# Fitting a minibinder to a mixed surface on an OsmC family protein

How does a small helical protein grip a surface that is partly greasy and partly charged? This site on a bacterial OsmC family protein sets nonpolar side chains beside arginines, a lysine and an aspartate, so covering one kind of group means accommodating the other.

Target sequence: MNTAIAKYQQGKLSHGIQVGNHTLVSDVSVAEGGEDLGPSPHDYLAVALAACTALTLRMYALRKGWPLQSADTTVILDHQKAASKFDRKIHLVGELNDEQKARLLDIANHCPIHQALSGKIDIVTSLV

Starting binder, 65 residues: SREEDNQRIADLNDAVMDRVEHDPSLSDAQRKRLSDESETAFFNYFLGGALAADVIAELESLLAQ

Here is the predicted structure of the unmutated complex.
Amino acid sequence: MNTAIAKYQQGKLSHGIQVGNHTLVSDVSVAEGGEDLGPSPHDYLAVALAACTALTLRMYALRKGWPLQSADTTVILDHQKAASKFDRKIHLVGELNDEQKARLLDIANHCPIHQALSGKIDIVTSLV
Amino acid sequence: SREEDNQRIADLNDAVMDRVEHDPSLSDAQRKRLSDESETAFFNYFLGGALAADVIAELESLLAQ
């Protein structure tokens, strides 16, 4: 499991992000006081669900030998005061029958990020 | 090793699916539960960062039910 590290680099608010050997950037919009140099933390949460869903469906279809070409996944996160809503839409590309499509929709609910976001979350904080 | 754990987990998941398909003693509800829990354990390992030992134990428990 790779560690995610956010470190200030330069500018108003943007941060460099390191995850394993991967480098990313996070910022916020100009309206929010940033420079829009990368996805916001809110955006990364939607990205996690979208990527997990697409990867899960592709891995499942590959294992079954099903002709899934792509599982194009769109996630809109509506962050409200009392609750957050993830609106996930999946476009299945490939010569799939109705039974295969129904199974893939069901499998999407079992992706690890869906499960984590639907379950109990425990956040432990310390200074180092 | 990681490669050995990957193969063990894939084999266990296949064994659960084979039982789900062929065991006439299972109800439709039991078939769906075993299938769903096995796939969840599989993806928790391969995409979710779950420990191999925990996932192997889960899958073995599903086979024993």
């Amino acid at each position: 499991m790779n560690t995610a590290i956010a470190k200030y680099q330069q500018g108003k608010l943007s941060h460099g992000i390191q995850v394993g050997n991967h480098t990313l950037v996070s910022d916020v919009s100009v309206a929010e006081g940033g420079e829009d140099l990368g996805p916001s933390p809110h955006d990364y949460l939607a990205v996690a669900l979208a990527a997990c869903t697409a990867l899960t469906l592709r891995m499942y279809a590959l294992r079954k030998g099903w002709p899934l070409q792509s599982a194009d996944t769109t996630v809109i996160l509506d962050h409200q005061k009392a609750a957050s809503k993830f609106d996930r839409k999946i476009h299945l590309v490939g010569e799939l029958n109705d039974e295969q499509k129904a199974r893939l929709l069901d499998i999407a609910n079992h992706c690890p990020i869906h499960q984590a976001l639907s379950g109990k979350i425990d956040i432990v904080t310390s200074l180092v | 090793s990681r490669e050995e754990d990957n193969q063990r987990i894939a084999d266990l998941n296949d064994a659960v699916m084979d039982r789900v398909e062929h065991d006439p003693s299972l109800s439709d509800a039991q078939r769906k539960r075993l299938s769903d829990e096995s796939e969840t354990a599989f993806f928790n390992y391969f995409l979710g960062g779950a420990l191999a030992a925990d996932v192997i134990a889960e899958l073995e428990s599903l086979l024993a039910q």

All structures and binding effects here are computed predictions, not laboratory measurements.

The starting binder meets the target through helix 2. Its F43, F46 and L47 cover a patch formed by target L55, T56, M59, Y60 and P112, while polar residues earlier in the helix face target R63, R103, D106 and H110. Each candidate is made from the baseline, the best design so far, and compared with it. Substitutions always refer to the binder.

## 1. D36->E, F42->L, F46->Q

The calculation strongly disfavors this candidate and cannot place it reliably on the target. In the baseline, D36 forms a salt bridge with target R103, while F42 and F46 lie against target R63 and M59. Losing both aromatic rings may be costly, but the substitutions cannot be judged separately.

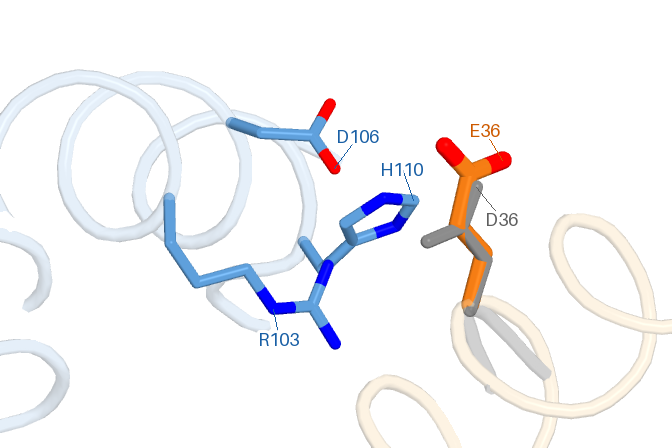
D36->E overlaid on the baseline pose near target R103, D106 and H110, with the old side chain gray, the new one orange and target residues blue. In every panel, a dashed line is a polar contact in that particular model; only those that persist from model to model count as bonds in the text.

## 2. A10->K

Predicted affinity is essentially unchanged. Neither alanine nor lysine makes a lasting target contact from this helix 1 position, and the baseline keeps A10.

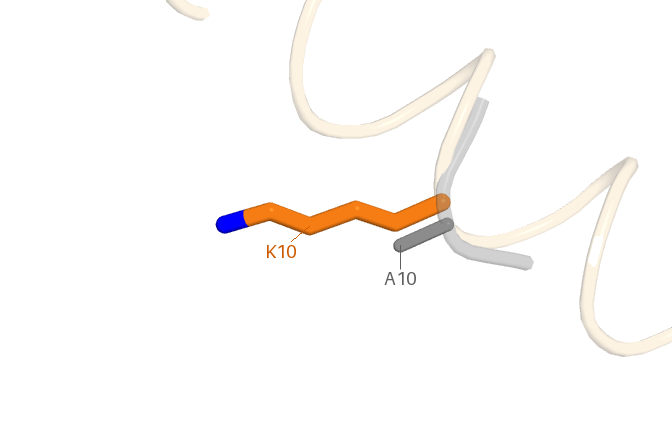
A10->K, with no target residue near enough to draw.

## 3. E39->F, T40->I, L47->Q

Predicted affinity is far lower, and no dependable complex emerges. The helix 2 substitutions remove E39's salt bridge to target R63 and T40's hydrogen bond to target H110. They also put a polar amide where L47 fills the nonpolar patch. Any of these could contribute.

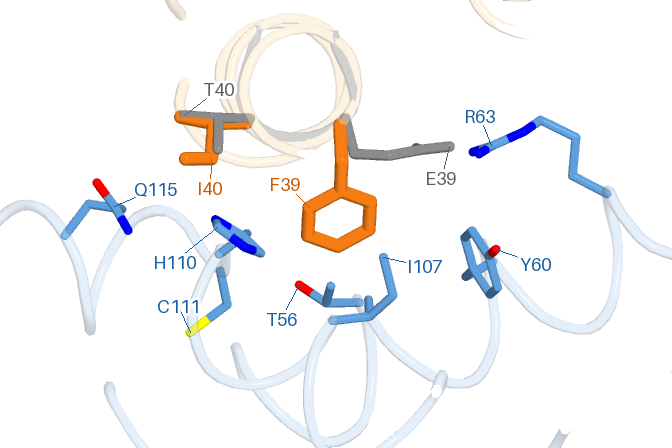
E39->F and T40->I overlaid on the baseline pose, with target residues including Y60, R63, I107 and H110.

## 4. M17->L

This candidate ranks level with the baseline and is not kept. M17, on helix 1, has no steady contact, and leucine only grazes target R63 and K64, whose charges it cannot complement.

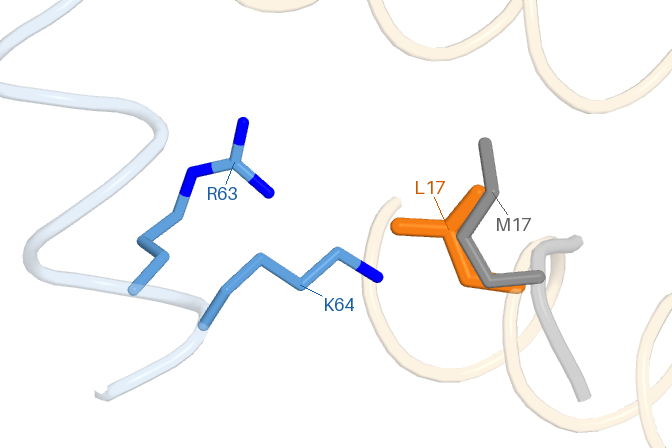
M17->L beside target R63 and K64.

## 5. T40->Y

The predicted effect is about neutral, so T40 stays. Tyrosine keeps the hydrogen bond to target H110, rests against its ring and adds a hydrogen bond to target D106. Binder D14 gains a salt bridge to target R63, but binder K32 and E39 lose theirs, and D36 leaves H110. The gains and losses seem to cancel.

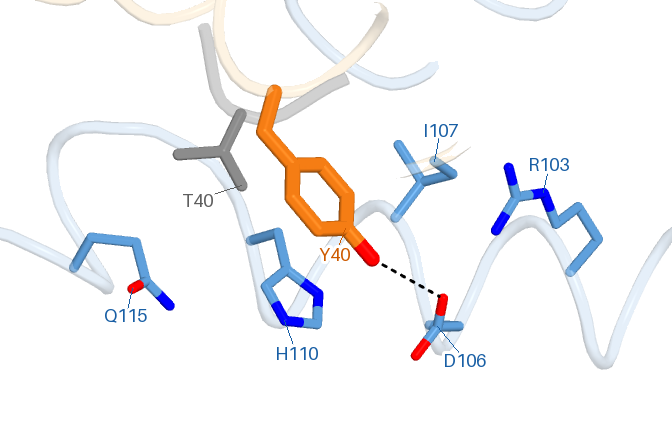
T40->Y with target R103, D106, I107, H110 and Q115.

## 6. R2->E, T40->S, N44->Q

Together these are predicted to strengthen binding, and all three enter the baseline. Serine preserves the hydrogen bond to target H110, and the longer Q44 settles against target P112, which N44 only brushed. Position 2, on helix 1, makes no steady contact either way. The extra reach of Q44 is a plausible explanation, though it is not tested alone.

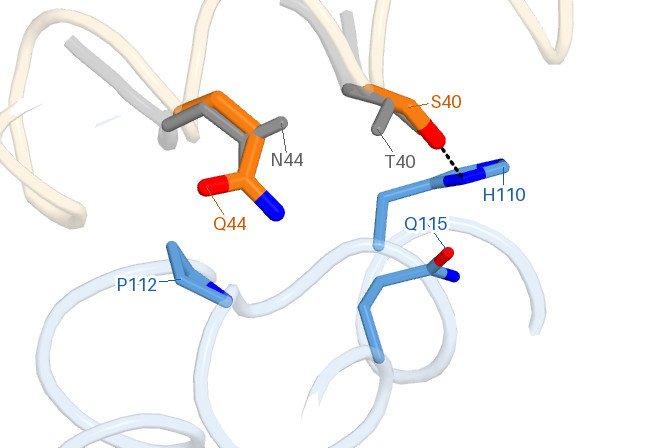
T40->S and N44->Q with target H110, P112 and Q115.

## 7. A10->G, F46->L, L47->R

This combination ranks far lower, with no trustworthy binding geometry. Arginine brings a charge to where L47 touches target L55, T56, M59 and P112, and leucine offers M59 less surface than F46 does. Glycine may also loosen helix 1, where A10 has a backbone hydrogen bond with target R63 in the current baseline.

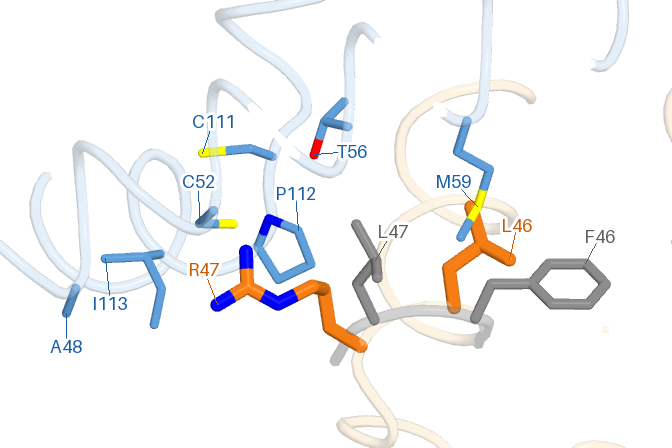
L47->R and F46->L overlaid on the baseline pose, with target residues including T56, M59 and P112.

## 8. E39->I, F43->L, L47->I

The predicted effect is strongly negative. I47 keeps leucine's partners, but L43 reaches only target T56 and H110, giving up the ring's contacts with M59, Y60, I107 and P112. I39 cannot form the salt bridge that E39 makes with target R103 in this baseline, and binder S35 and Q44 also lose contacts. New polar links from helix 1 to target K64 apparently do not compensate.

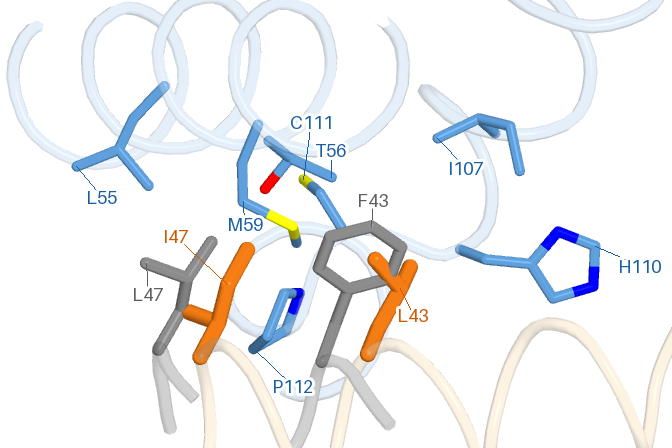
F43->L and L47->I with target residues including L55, T56, M59 and P112.

## 9. A10->W, F43->D, G48->Q

Binding is predicted to weaken sharply, and the binder's placement becomes uncertain. Aspartate replaces the central F43 ring with a short, charged group, a poor match for target Y60, I107 and P112. The other substitutions add bulk near target R63 and P112, so the cause may be shared.

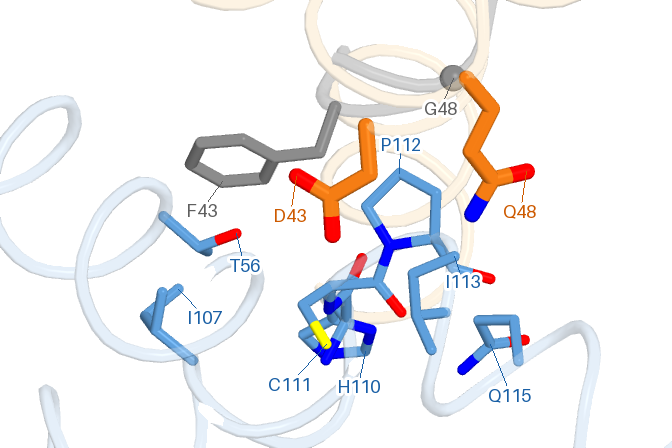
F43->D and G48->Q overlaid on the baseline pose, with target residues including T56, I107 and P112.

## 10. A10->K, K32->R, E39->W

The calculation favors this trio, which becomes the baseline. W39 gives up the salt bridge to target R103 and spreads across Y60, R63 and I107. An indole suits such a spot, since it can cover nonpolar groups and lie along an arginine. K10 keeps the backbone hydrogen bond and also leans on R63, while R32 has no steady contact. Nearby, binder F43 trades target M59 for H110.

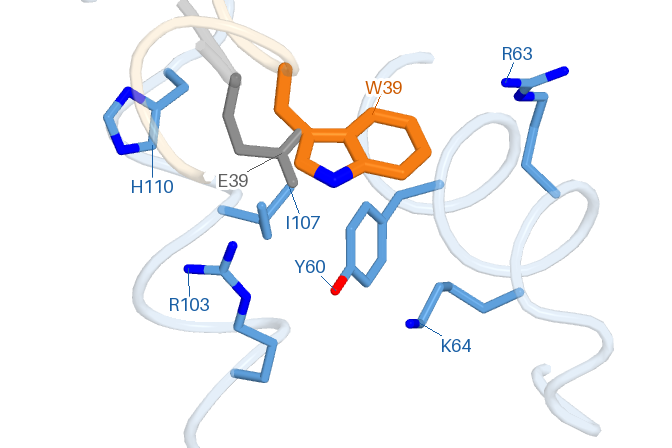
E39->W with target Y60, R63, K64, R103, I107 and H110.

## 11. D36->Q, F42->S, F46->Y

Predicted affinity drops steeply, leaving no reliable model of the complex. Glutamine removes the charge that pairs D36 with target R103, serine strips away the ring against target R63, and tyrosine adds a hydroxyl near target M59. Their individual costs are unknown.

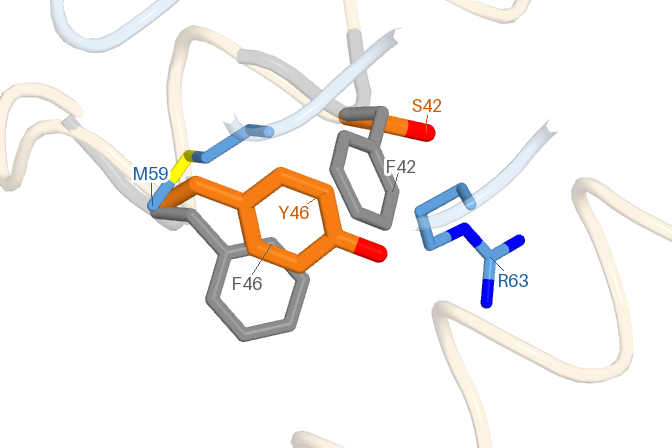
F46->Y and F42->S overlaid on the baseline pose beside target M59 and R63.

## 12. N13->P, D36->E, F43->Y

The candidate ranks far below the baseline and has no well-defined docking position. Proline removes N13's hydrogen bond to target R63 and could distort helix 1. Even the conservative changes may matter, as E36 lengthens the partner of target R103 and Y43 brings a hydroxyl into a largely nonpolar setting.

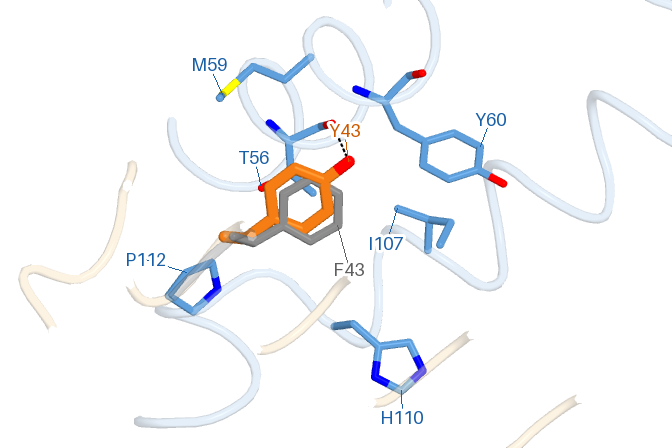
F43->Y with target T56, M59, Y60, I107, H110 and P112.

## 13. W39->E

This reversion is predicted to weaken binding greatly. Glutamate still touches target Y60 and I107 and forms a salt bridge with R63, but binder K10 loses its hold on R63 and F43 leaves target H110. As a lone substitution, it shows that the calculation prefers tryptophan in this baseline, perhaps because the large ring also supports neighboring contacts.

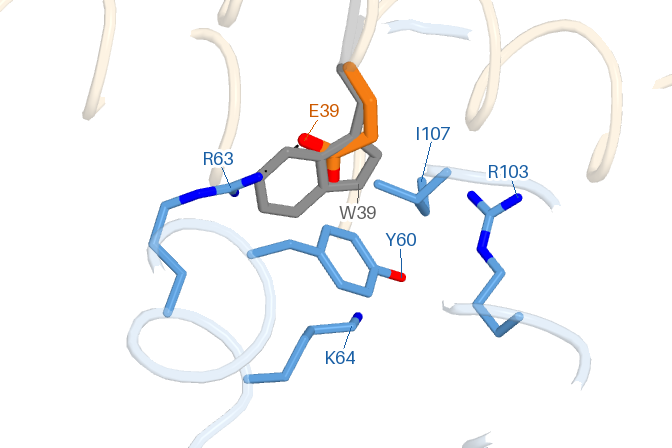
W39->E with target Y60, R63, K64, R103 and I107.

## 14. K10->M, E21->D, F46->L

These substitutions are heavily disfavored by the calculation. The binder shifts, with M10 against target Y60, R63 and K64, and L46 still on M59. The shorter D21 lacks E21's salt bridge to K64. Binder N13 and D14 let go of R63, and S35 of target R103. D14 finds new partners, but the rearranged interface seems a poorer fit.

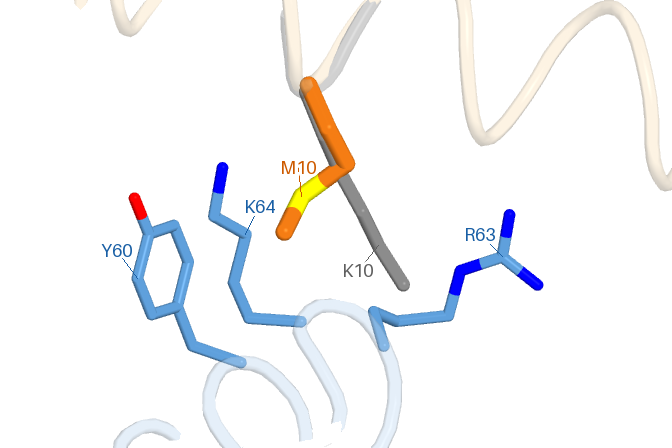
K10->M near target Y60, R63 and K64, with the old binder overlaid on the new pose.

## 15. N13->Y, S35->Q, F46->W

The predicted effect is large and negative, and the model cannot settle on a bound arrangement. N13 and S35 hydrogen-bond to target R63 and R103 in the baseline, and F46 covers target M59. Every replacement is larger, so crowding is one possible cause.

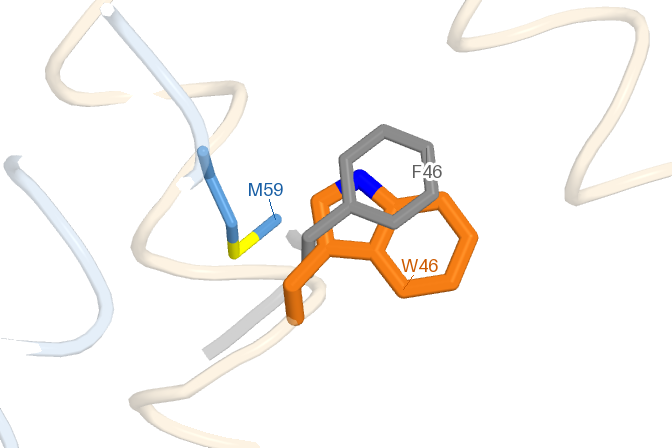
F46->W beside target M59.

## 16. M17->E

Predicted affinity is higher, and E17 joins the baseline. Where methionine made no steady contact, glutamate forms a salt bridge with target K64, and binder S40 now also nestles against target H110. Since leucine made no appreciable difference here in an earlier baseline, the complementary charge is the likely benefit.

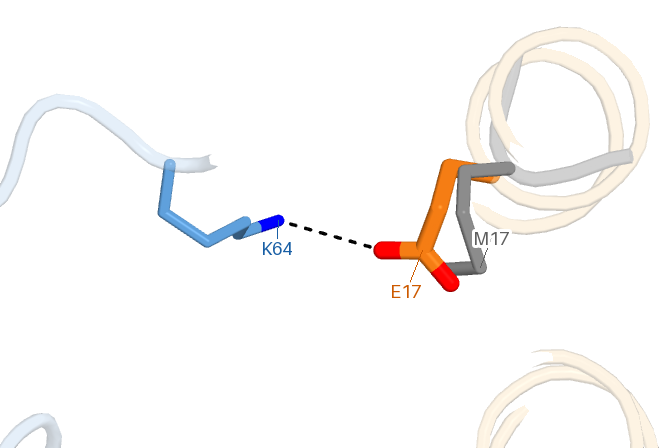
M17->E beside target K64.

## 17. E17->K, Q44->L, L47->E

The calculation ranks this candidate much lower and yields no convincing complex. K17 puts a positive charge where E17 paired with target K64, L44 replaces the glutamine against target P112, and E47 introduces a carboxylate at the nonpolar patch. Either charge mismatch could be damaging, and the baseline stands.

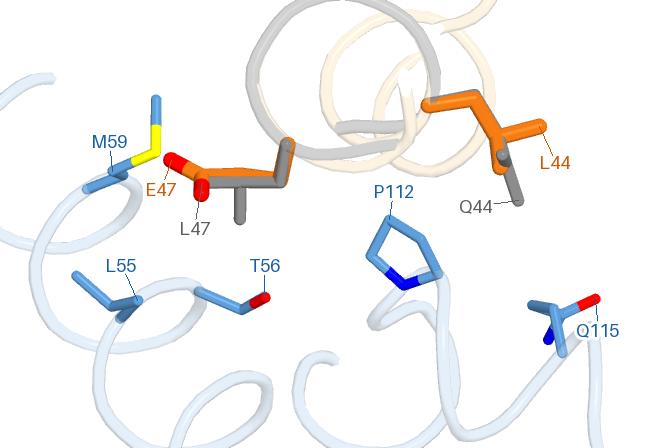
L47->E and Q44->L overlaid on the baseline pose, with target L55, T56, M59, P112 and Q115.

## What this target wants

The best design is candidate 16, which carries R2->E, A10->K, M17->E, K32->R, E39->W, T40->S and N44->Q. It ranks far above the start in predicted binding, and its interface is modelled with confidence.

Final sequence: SEEEDNQRIKDLNDAVEDRVEHDPSLSDAQRRRLSDESWSAFFQYFLGGALAADVIAELESLLAQ

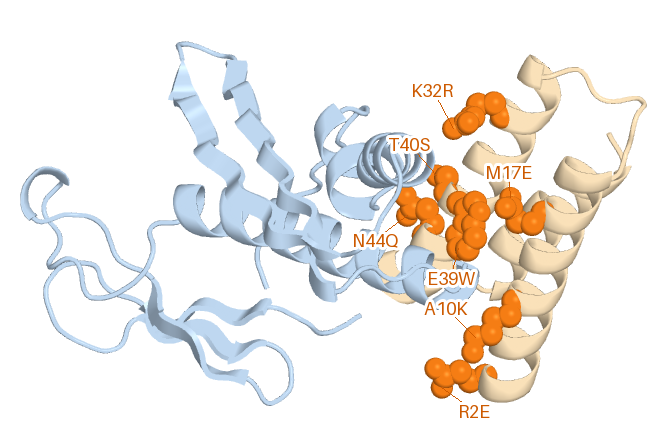
The final complex, with the target pale blue, the binder pale orange and side chains that differ from the start as orange spheres.

The predictions favor a hydrophobic core on binder helix 2: W39 across target Y60, R63, K64 and I107, F43 between T56, Y60, I107, H110 and P112, and L47 against L55, T56, M59 and P112. Binder F42 and F46 flank it, covering target R63 and M59.

Around this core, they favor polar partners for the target's basic residues. Binder E17 pairs with target K64, binder K10, N13 and D14 engage R63, and binder S35 and D36 hold R103. Binder R32 reaches target D106 in the final model, while binder S40 and Q44 rest on H110 and P112.

Single substitutions give the clearest support to tryptophan at 39 and glutamate at 17. The predictions also caution against charges at 43 or 47, replacing the core phenylalanines, and proline or glycine in helix 1, though these warnings come from substitutions made in groups.